User: The target is a thioredoxin domain-containing protein from Clostridium: MEEIKNINYIENTIRDNSMVLIYFSSNEKCNVCTTLKDKVNVIGEKYNIKVFNVNIDNFKEASGRYNIFTVPTTLFYIEGKEILREGRYTSLMEFEEKIKRYCDLYGDISK

The starting design is an 82-residue minibinder: PSRRTRMVRHALEVIRSQMELLRSLIRRLQAMKRAGASGGIDAKIRAHQRALRGAERDARVTARRLARSRADDLRNGANPDN

A model of the two together, with the target as the first chain:
Amino acid sequence: MEEIKNINYIENTIRDNSMVLIYFSSNEKCNVCTTLKDKVNVIGEKYNIKVFNVNIDNFKEASGRYNIFTVPTTLFYIEGKEILREGRYTSLMEFEEKIKRYCDLYGDISK
Amino acid sequence: PSRRTRMVRHALEVIRSQMELLRSLIRRLQAMKRAGASGGIDAKIRAHQRALRGAERDARVTARRLARSRADDLRNGANPDN
Repeated sequence: MEEIKNINYIENTIRDNSMVLIYFSSNEKCNVCTTLKDKVNVIGEKYNIKVFNVNIDNFKEASGRYNIFTVPTTLFYIEGKEILREGRYTSLMEFEEKIKRYCDLYGDISK
Repeated sequence: PSRRTRMVRHALEVIRSQMELLRSLIRRLQAMKRAGASGGIDAKIRAHQRALRGAERDARVTARRLARSRADDLRNGANPDN
């Protein structure tokens, strides 16, 4: 999972990928962020979705720009638009089920 | 506006993006059906139509929450714009 430290790069990642996951984390404010980071990375690998990390400890601008009120928060973008967001809620099964539905739907219409 | 109001407003924006995406994808599935696609296309269309109706309900609930949160901001003087 590549870490992004620049707002323009985040915007480029959202623009340049049909689907992308962005994982917002903090070393200072989030004890579980390392464990959840690994789980989000597994989802990205399973569905072939690029995953990027944004650590907010030294990057408060990103928190404001993307309306990150708590960490961890995972954003799912499709075609440049935020479609899902999962906050401190720890049930990644429900989040993954939603991602799978969008992946299946896009697979159906591209056939 | 208060932090709560900003969070609820953003949640509504996300739900509206889901609705727009679902409407677009349902239209494409319906076009595929008209062109002769099979393999459970009707069930797929129905499943996504259910998801859209769910998102529409969530948008209505969230819009009511937003209105209440804005009213609370005015009563509590928690509006940073004024």

How does it sit on the target?

Expert: The structures and every shift in binding described here come from computation, not experiment. The binder's first helix supplies most of the interface. At one end, its R3, R6 and M7 gather around target F69, in a loop. Binder H10 hydrogen-bonds to target N67, E82 and R85, while binder V14, Q18 and E20 follow the target strand through K81, E82 and I83.

Farther along, binder L21 lies between that strand and a target helix running through Y102, L105, Y106, D108 and I109. That helix also meets binder L25, R28, L29 and M32, along with K44 and H48 from the binder's second helix.

User: What does R3K do to the binder?

Expert: Predicted binding is about the same, so the starting design remains the running best. Arginine rests against target F69 and hydrogen-bonds to its backbone. Lysine keeps the packing without the bond, which suggests that the bond adds little.

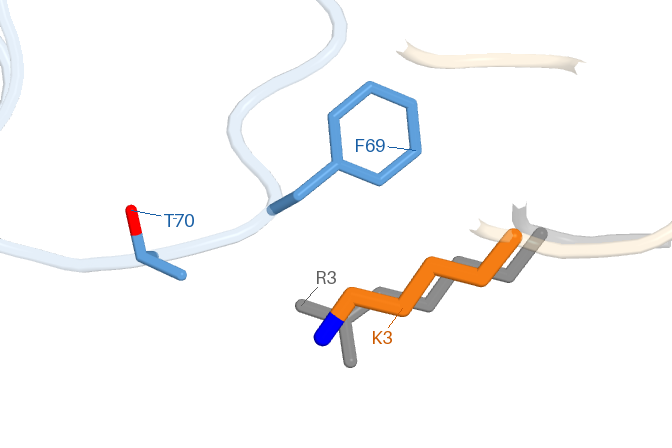
R3K beside target F69 and T70, with the old side chain gray, the new one orange and target residues blue. Here and below, any dashes link polar atoms that lie close in one sampled model; some don't hold up in repeat predictions, and the text doesn't count them.

User: What about L21Y?

Expert: Predicted affinity falls sharply, and the mutant is set aside. Leucine nestles among target I78, I83, Y102 and Y106. With tyrosine, the binder cannot be placed reliably, so its new contacts are unknown. A larger ring with a polar tip may fit this hydrophobic patch poorly.

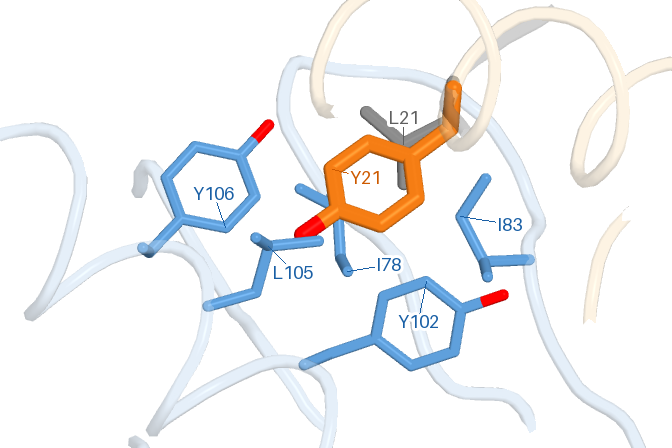
L21Y overlaid on the earlier design's pose, with target I78, I83, Y102, L105 and Y106.

User: And A47V, in the second helix?

Expert: Predicted binding is stronger, and this mutant becomes the running best. Neither alanine nor valine touches the target consistently, but binder V14 now reaches target L84, and binder A51 meets target R101. The effect may be indirect, through a small shift in how the helices sit.

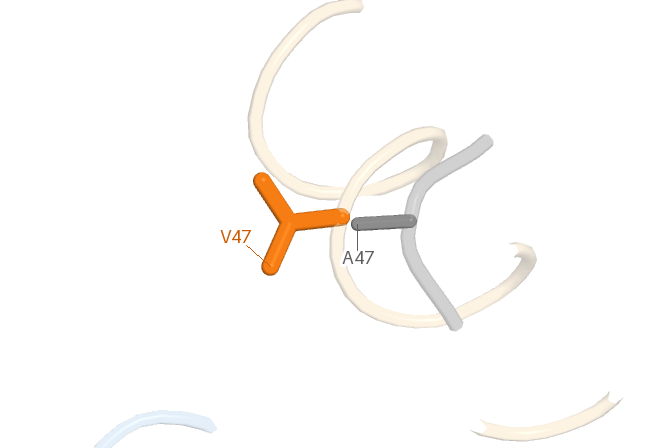
A47V, with no target residue near enough to show.

User: How does E13R fare on top of that?

Expert: It leaves predicted affinity essentially unchanged and is not kept. The substitution reverses a charge on the first helix, but neither side chain has a lasting partner on the target.

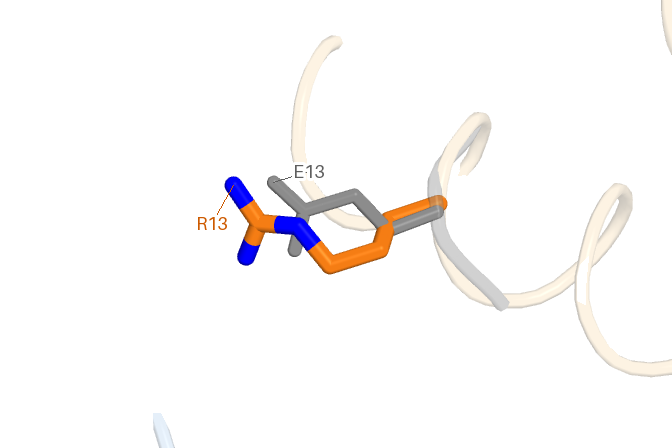
E13R, with no target residue close enough to draw.

User: What happens with L74A?

Expert: Predicted binding holds level, so the running best stays. This second-helix position has no consistent target contact before or after, which may be why trimming it matters so little.

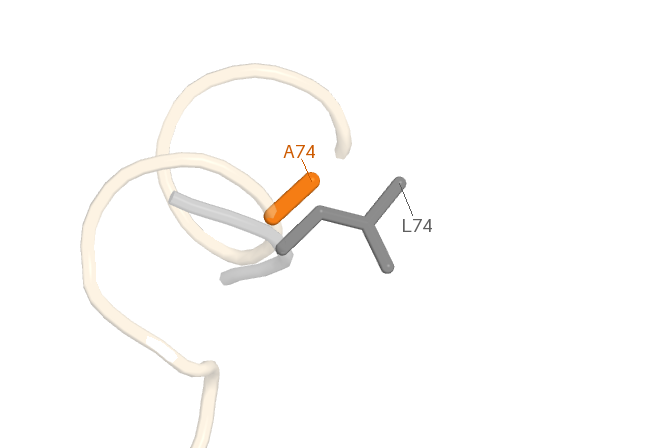
L74A, with no target residue in close range.

User: What does V14I do?

Expert: There is no real change in predicted affinity, and valine stays. It touches target E82, I83 and L84, whereas the slightly larger isoleucine touches E82, I83 and R85. Binder R6 also loses its packing against target F69, as does binder H10 against target N67 and R85, without an evident net cost.

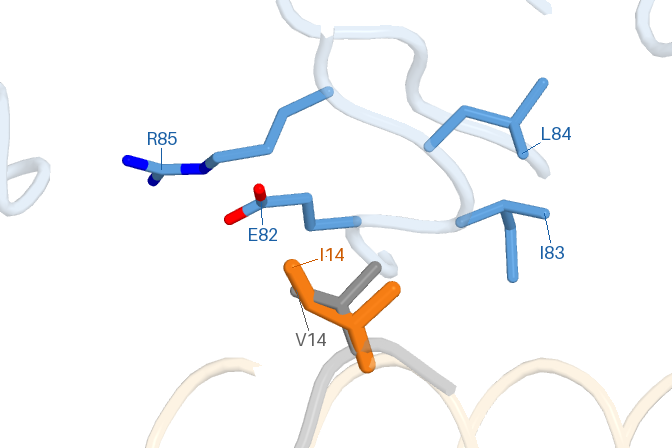
V14I against target E82, I83, L84 and R85.

User: And N76S?

Expert: The mutant is predicted to bind about as well as the running best, and is not carried forward. Neither polar side chain engages the target from this second-helix site. Binder V14 loses its contact with target L84, apparently a dispensable one.

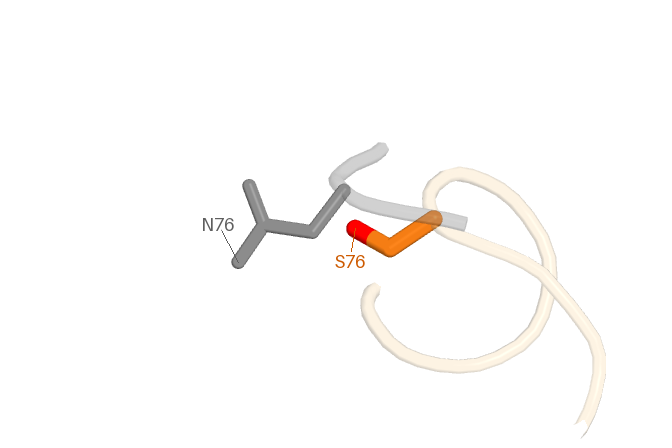
N76S, with no target residue nearby to show.

User: What comes of Q18S+R28L+H48F?

Expert: Predicted binding is much weaker, so all three are dropped. In the running best, binder Q18 hydrogen-bonds to the backbone of target I83, and binder R28 leans on target I109. Binder H48 touches target L105 and hydrogen-bonds to target D108. Serine has less reach than glutamine, and a phenylalanine ring cannot replace histidine's hydrogen bond. But the mutant has no dependable bound structure, and no single substitution can be blamed.

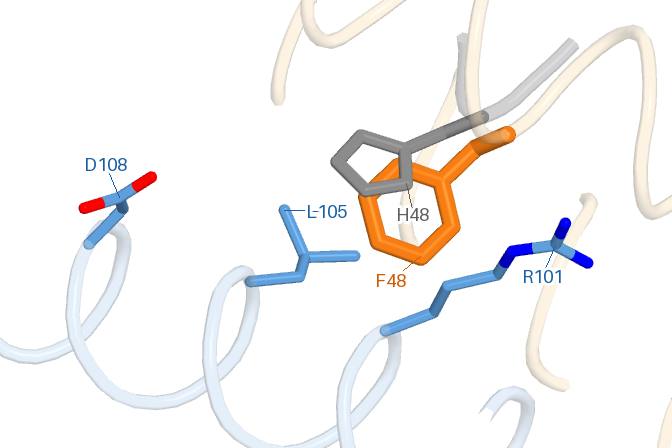
H48F near target R101, L105 and D108.

User: What about Q18T alone?

Expert: Predicted affinity falls steeply, and glutamine stays. How the mutant would dock is uncertain. Glutamine both lies against target I83 and bonds to its backbone, and the short, branched threonine probably cannot span that gap. Too little reach could apply to the earlier serine as well.

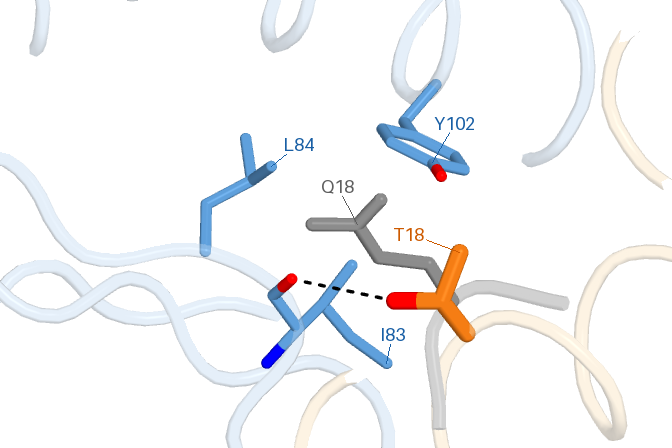
Q18T with target I83, L84 and Y102.

User: How does L21K+L25T+K44N turn out?

Expert: Far weaker binding is predicted, leaving the running best in place. Binder L21 sits among target I78, I83 and Y102, binder L25 covers target L105 and Y106, and binder K44 forms a salt bridge with target D108. No trustworthy arrangement emerges for the mutant. Putting charged and polar groups against a hydrophobic surface is a plausible cause, though the three effects cannot be separated.

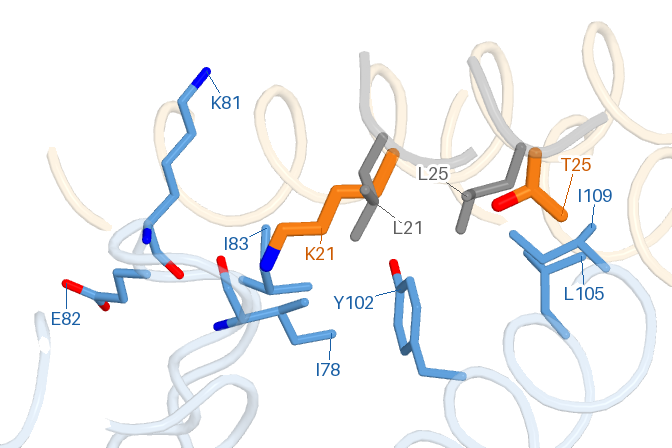
L21K and L25T superimposed on the earlier design's pose, with target residues including I78, I83, Y102, L105 and I109.

User: What about E13R+V47A+D72A?

Expert: Predicted affinity rises, making this the running best, with alanine restored at binder position 47. None of the replaced residues has a steady target contact. Afterwards, binder R13 only grazes target N67, while A47 and A72 in the binder's second helix stay out of contact.

The gains lie elsewhere: binder Q18 meets target Y102, binder R28 forms a salt bridge with target E79, and binder H48 hydrogen-bonds to the backbone of target L105. Binder V14, L22 and L29 lose contact with target L84, Y102 and L105, respectively. The interface seems to settle differently, and this comparison credits no substitution individually.

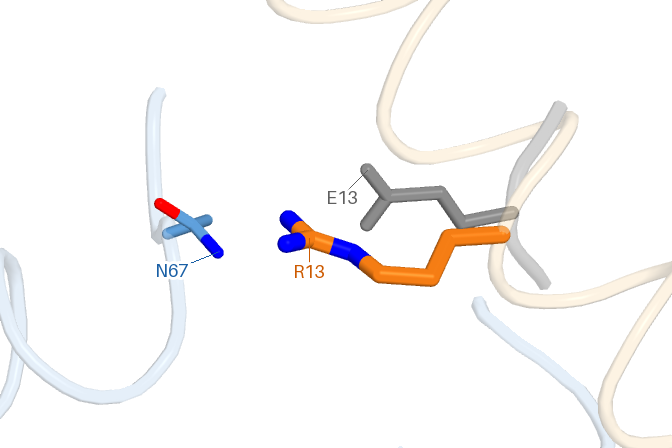
E13R beside target N67.

User: From there, what does M7E+K44R+A47V do?

Expert: It makes predicted binding much weaker and is discarded. Glutamate still touches target F69, though it is a less natural partner for an aromatic ring than methionine. Arginine keeps lysine's contact with target D108 and adds a salt bridge, but approaches the positive target K111. Binder Q18 loses its packing with target Y102, and binder H48 loses its backbone bond to target L105 and its packing with D108. Any of the three substitutions could contribute.

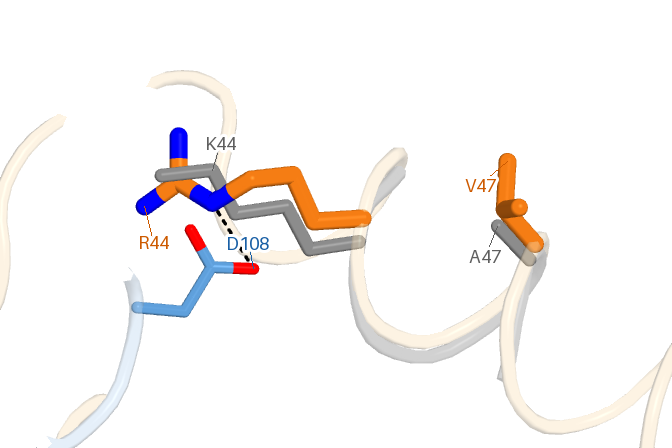
K44R and A47V with target D108, the old binder overlaid on the new pose.

User: And V14H+Q18F+E20D?

Expert: Predicted affinity falls a long way, so none is retained. Histidine keeps valine's neighbours, adding a hydrogen bond to target E82 and contact with R85. Phenylalanine lies against target Y102 and L105, giving up glutamine's hydrogen bonds to Y102 and the I83 backbone. The shorter aspartate scarcely reaches target K81, where glutamate rested.

Binder R3 and M7 also lose their packing with target F69, and binder H10 its bond to target N67. Losing glutamine is a reasonable suspect given Q18T, but it is not isolated here.

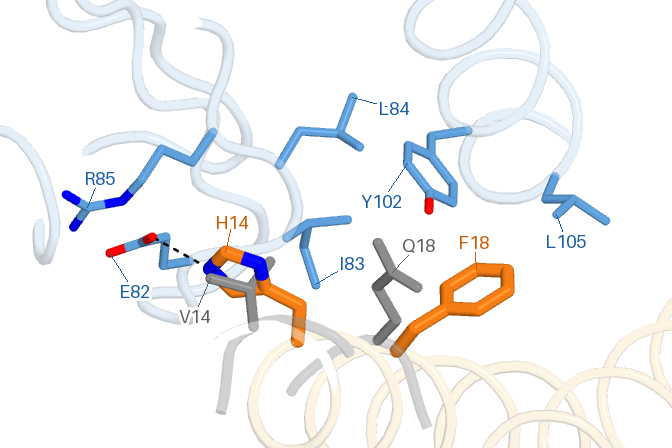
V14H and Q18F with target E82, I83, L84, R85, Y102 and L105.

User: What happens with L25V?

Expert: Predicted binding is far weaker, and leucine stays. It spans target L105, Y106 and I109, whereas valine misses Y106. Binder L21 and L22 gain contact with target L105, and binder K44 gains a salt bridge to target D108. However, binder R28 loses its bridge to target E79, and binder L29 leaves target D108 and I109. The site appears to need reach as well as hydrophobicity.

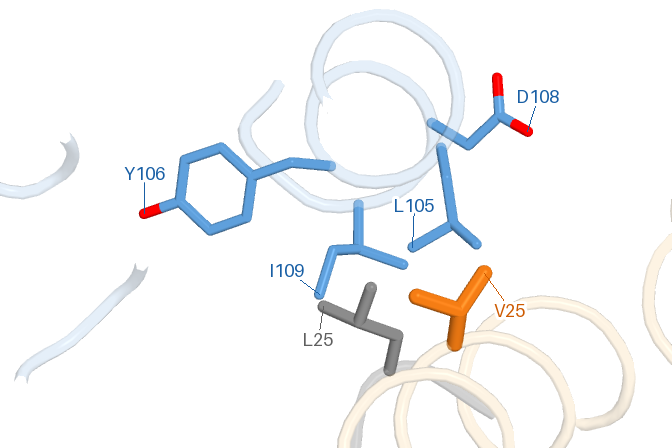
L25V facing target L105, Y106, D108 and I109.

User: What does A47V do in the current running best?

Expert: Here predicted affinity falls sharply, so alanine is kept. Neither residue contacts the target steadily, yet binder Q18 loses its packing with target Y102, and binder H48 loses its bond to target L105 and its packing with D108. These losses match those in M7E+K44R+A47V, so valine may account for much of that result. The same substitution helped the starting design, and the contacts do not reveal why having R13 and A72 in the binder reverses its effect.

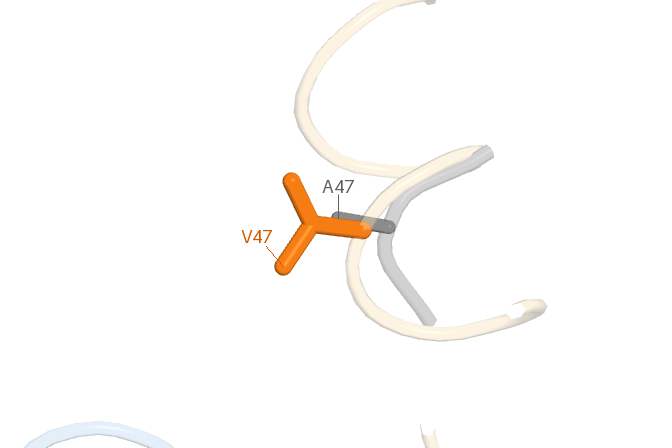
A47V with the old binder superimposed on the new pose and no target residue near enough to draw.

User: How about V14R?

Expert: The result is much weaker predicted binding, and valine remains. Arginine extends valine's contacts with target E82 and I83 to L84 and R85, and forms a salt bridge with E82. It also brings its positive charge close to target R85. Meanwhile, binder H10 loses its bond to target N67, and binder L25 and M32 part from target Y106 and I109, respectively. Repulsion and bulk probably outweigh the new bridge.

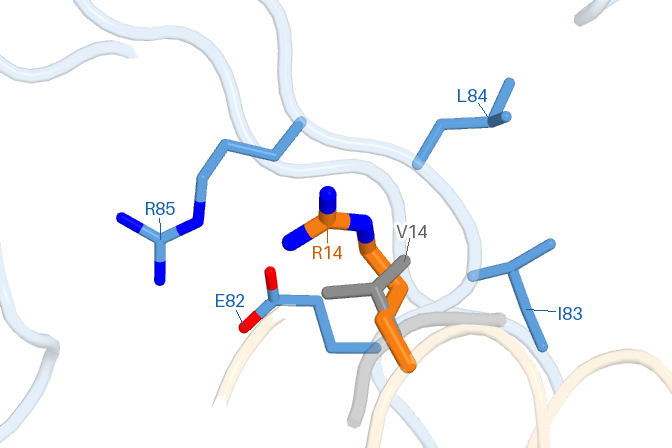
V14R beside target E82, I83, L84 and R85.

User: And K44G?

Expert: Predicted binding is stronger, and the mutant becomes the running best. Lysine rests against target D108, which glycine only brushes, and binder M32 loses contact with target I109. The contacts do not explain the gain, and glycine usually makes a helix less stable.

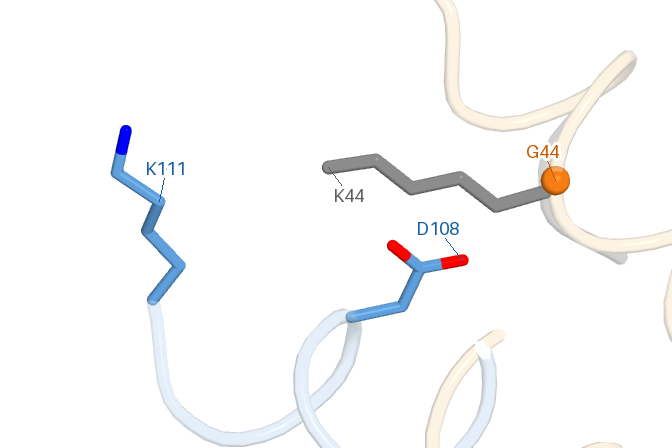
K44G near target D108 and K111.

User: Which design is best overall?

Expert: It is the starting design with E13R+K44G+D72A. Its predicted binding is far stronger than at the start, and its interface is modelled with confidence.

Its sequence is: PSRRTRMVRHALRVIRSQMELLRSLIRRLQAMKRAGASGGIDAGIRAHQRALRGAERDARVTARRLARSRAADLRNGANPDN

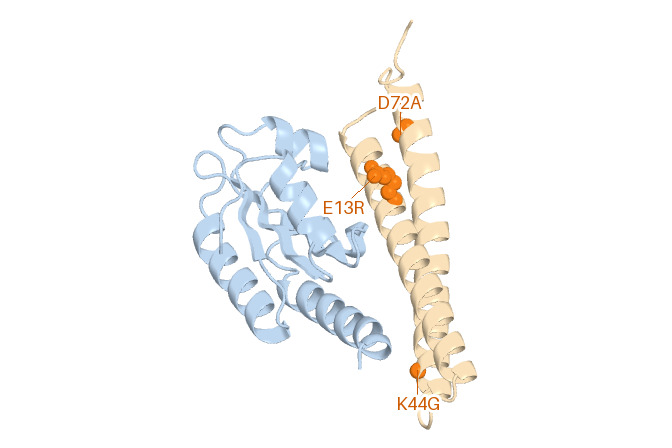
The whole final complex, with the target pale blue, the binder pale orange and the E13R, K44G and D72A sites as orange spheres.

User: What does this target want from a binder?

Expert: The predictions favor a helix that lays leucines against the hydrophobic surface between the target's strands and helix: binder L21 against target I78, I83 and Y102, and binder L25 against target Y106 and I109. Beside them, they favor glutamine at binder position 18, long enough to hydrogen-bond to the backbone of target I83, and a compact hydrophobic residue, valine or isoleucine, at 14.

Around that core, the best model has binder H10 bonding to target N67, E82 and R85, binder R28 pairing with target E79, and binder H48 bonding to the backbone of target L105. Binder R6 and M7 cover target F69, and binder L29 meets target D108 and I109. None of these surrounding residues is varied alone, so their individual worth is less certain.

In the binder, position 3 accepts lysine or arginine, and position 44 needs no salt bridge. The choice of alanine or valine at 47 depends on the rest of the sequence, with alanine preferred in the best design. The predictions argue against tyrosine at 21, shorter side chains at 18 or 25, arginine at 14 and, more tentatively, polar replacements for the two central leucines.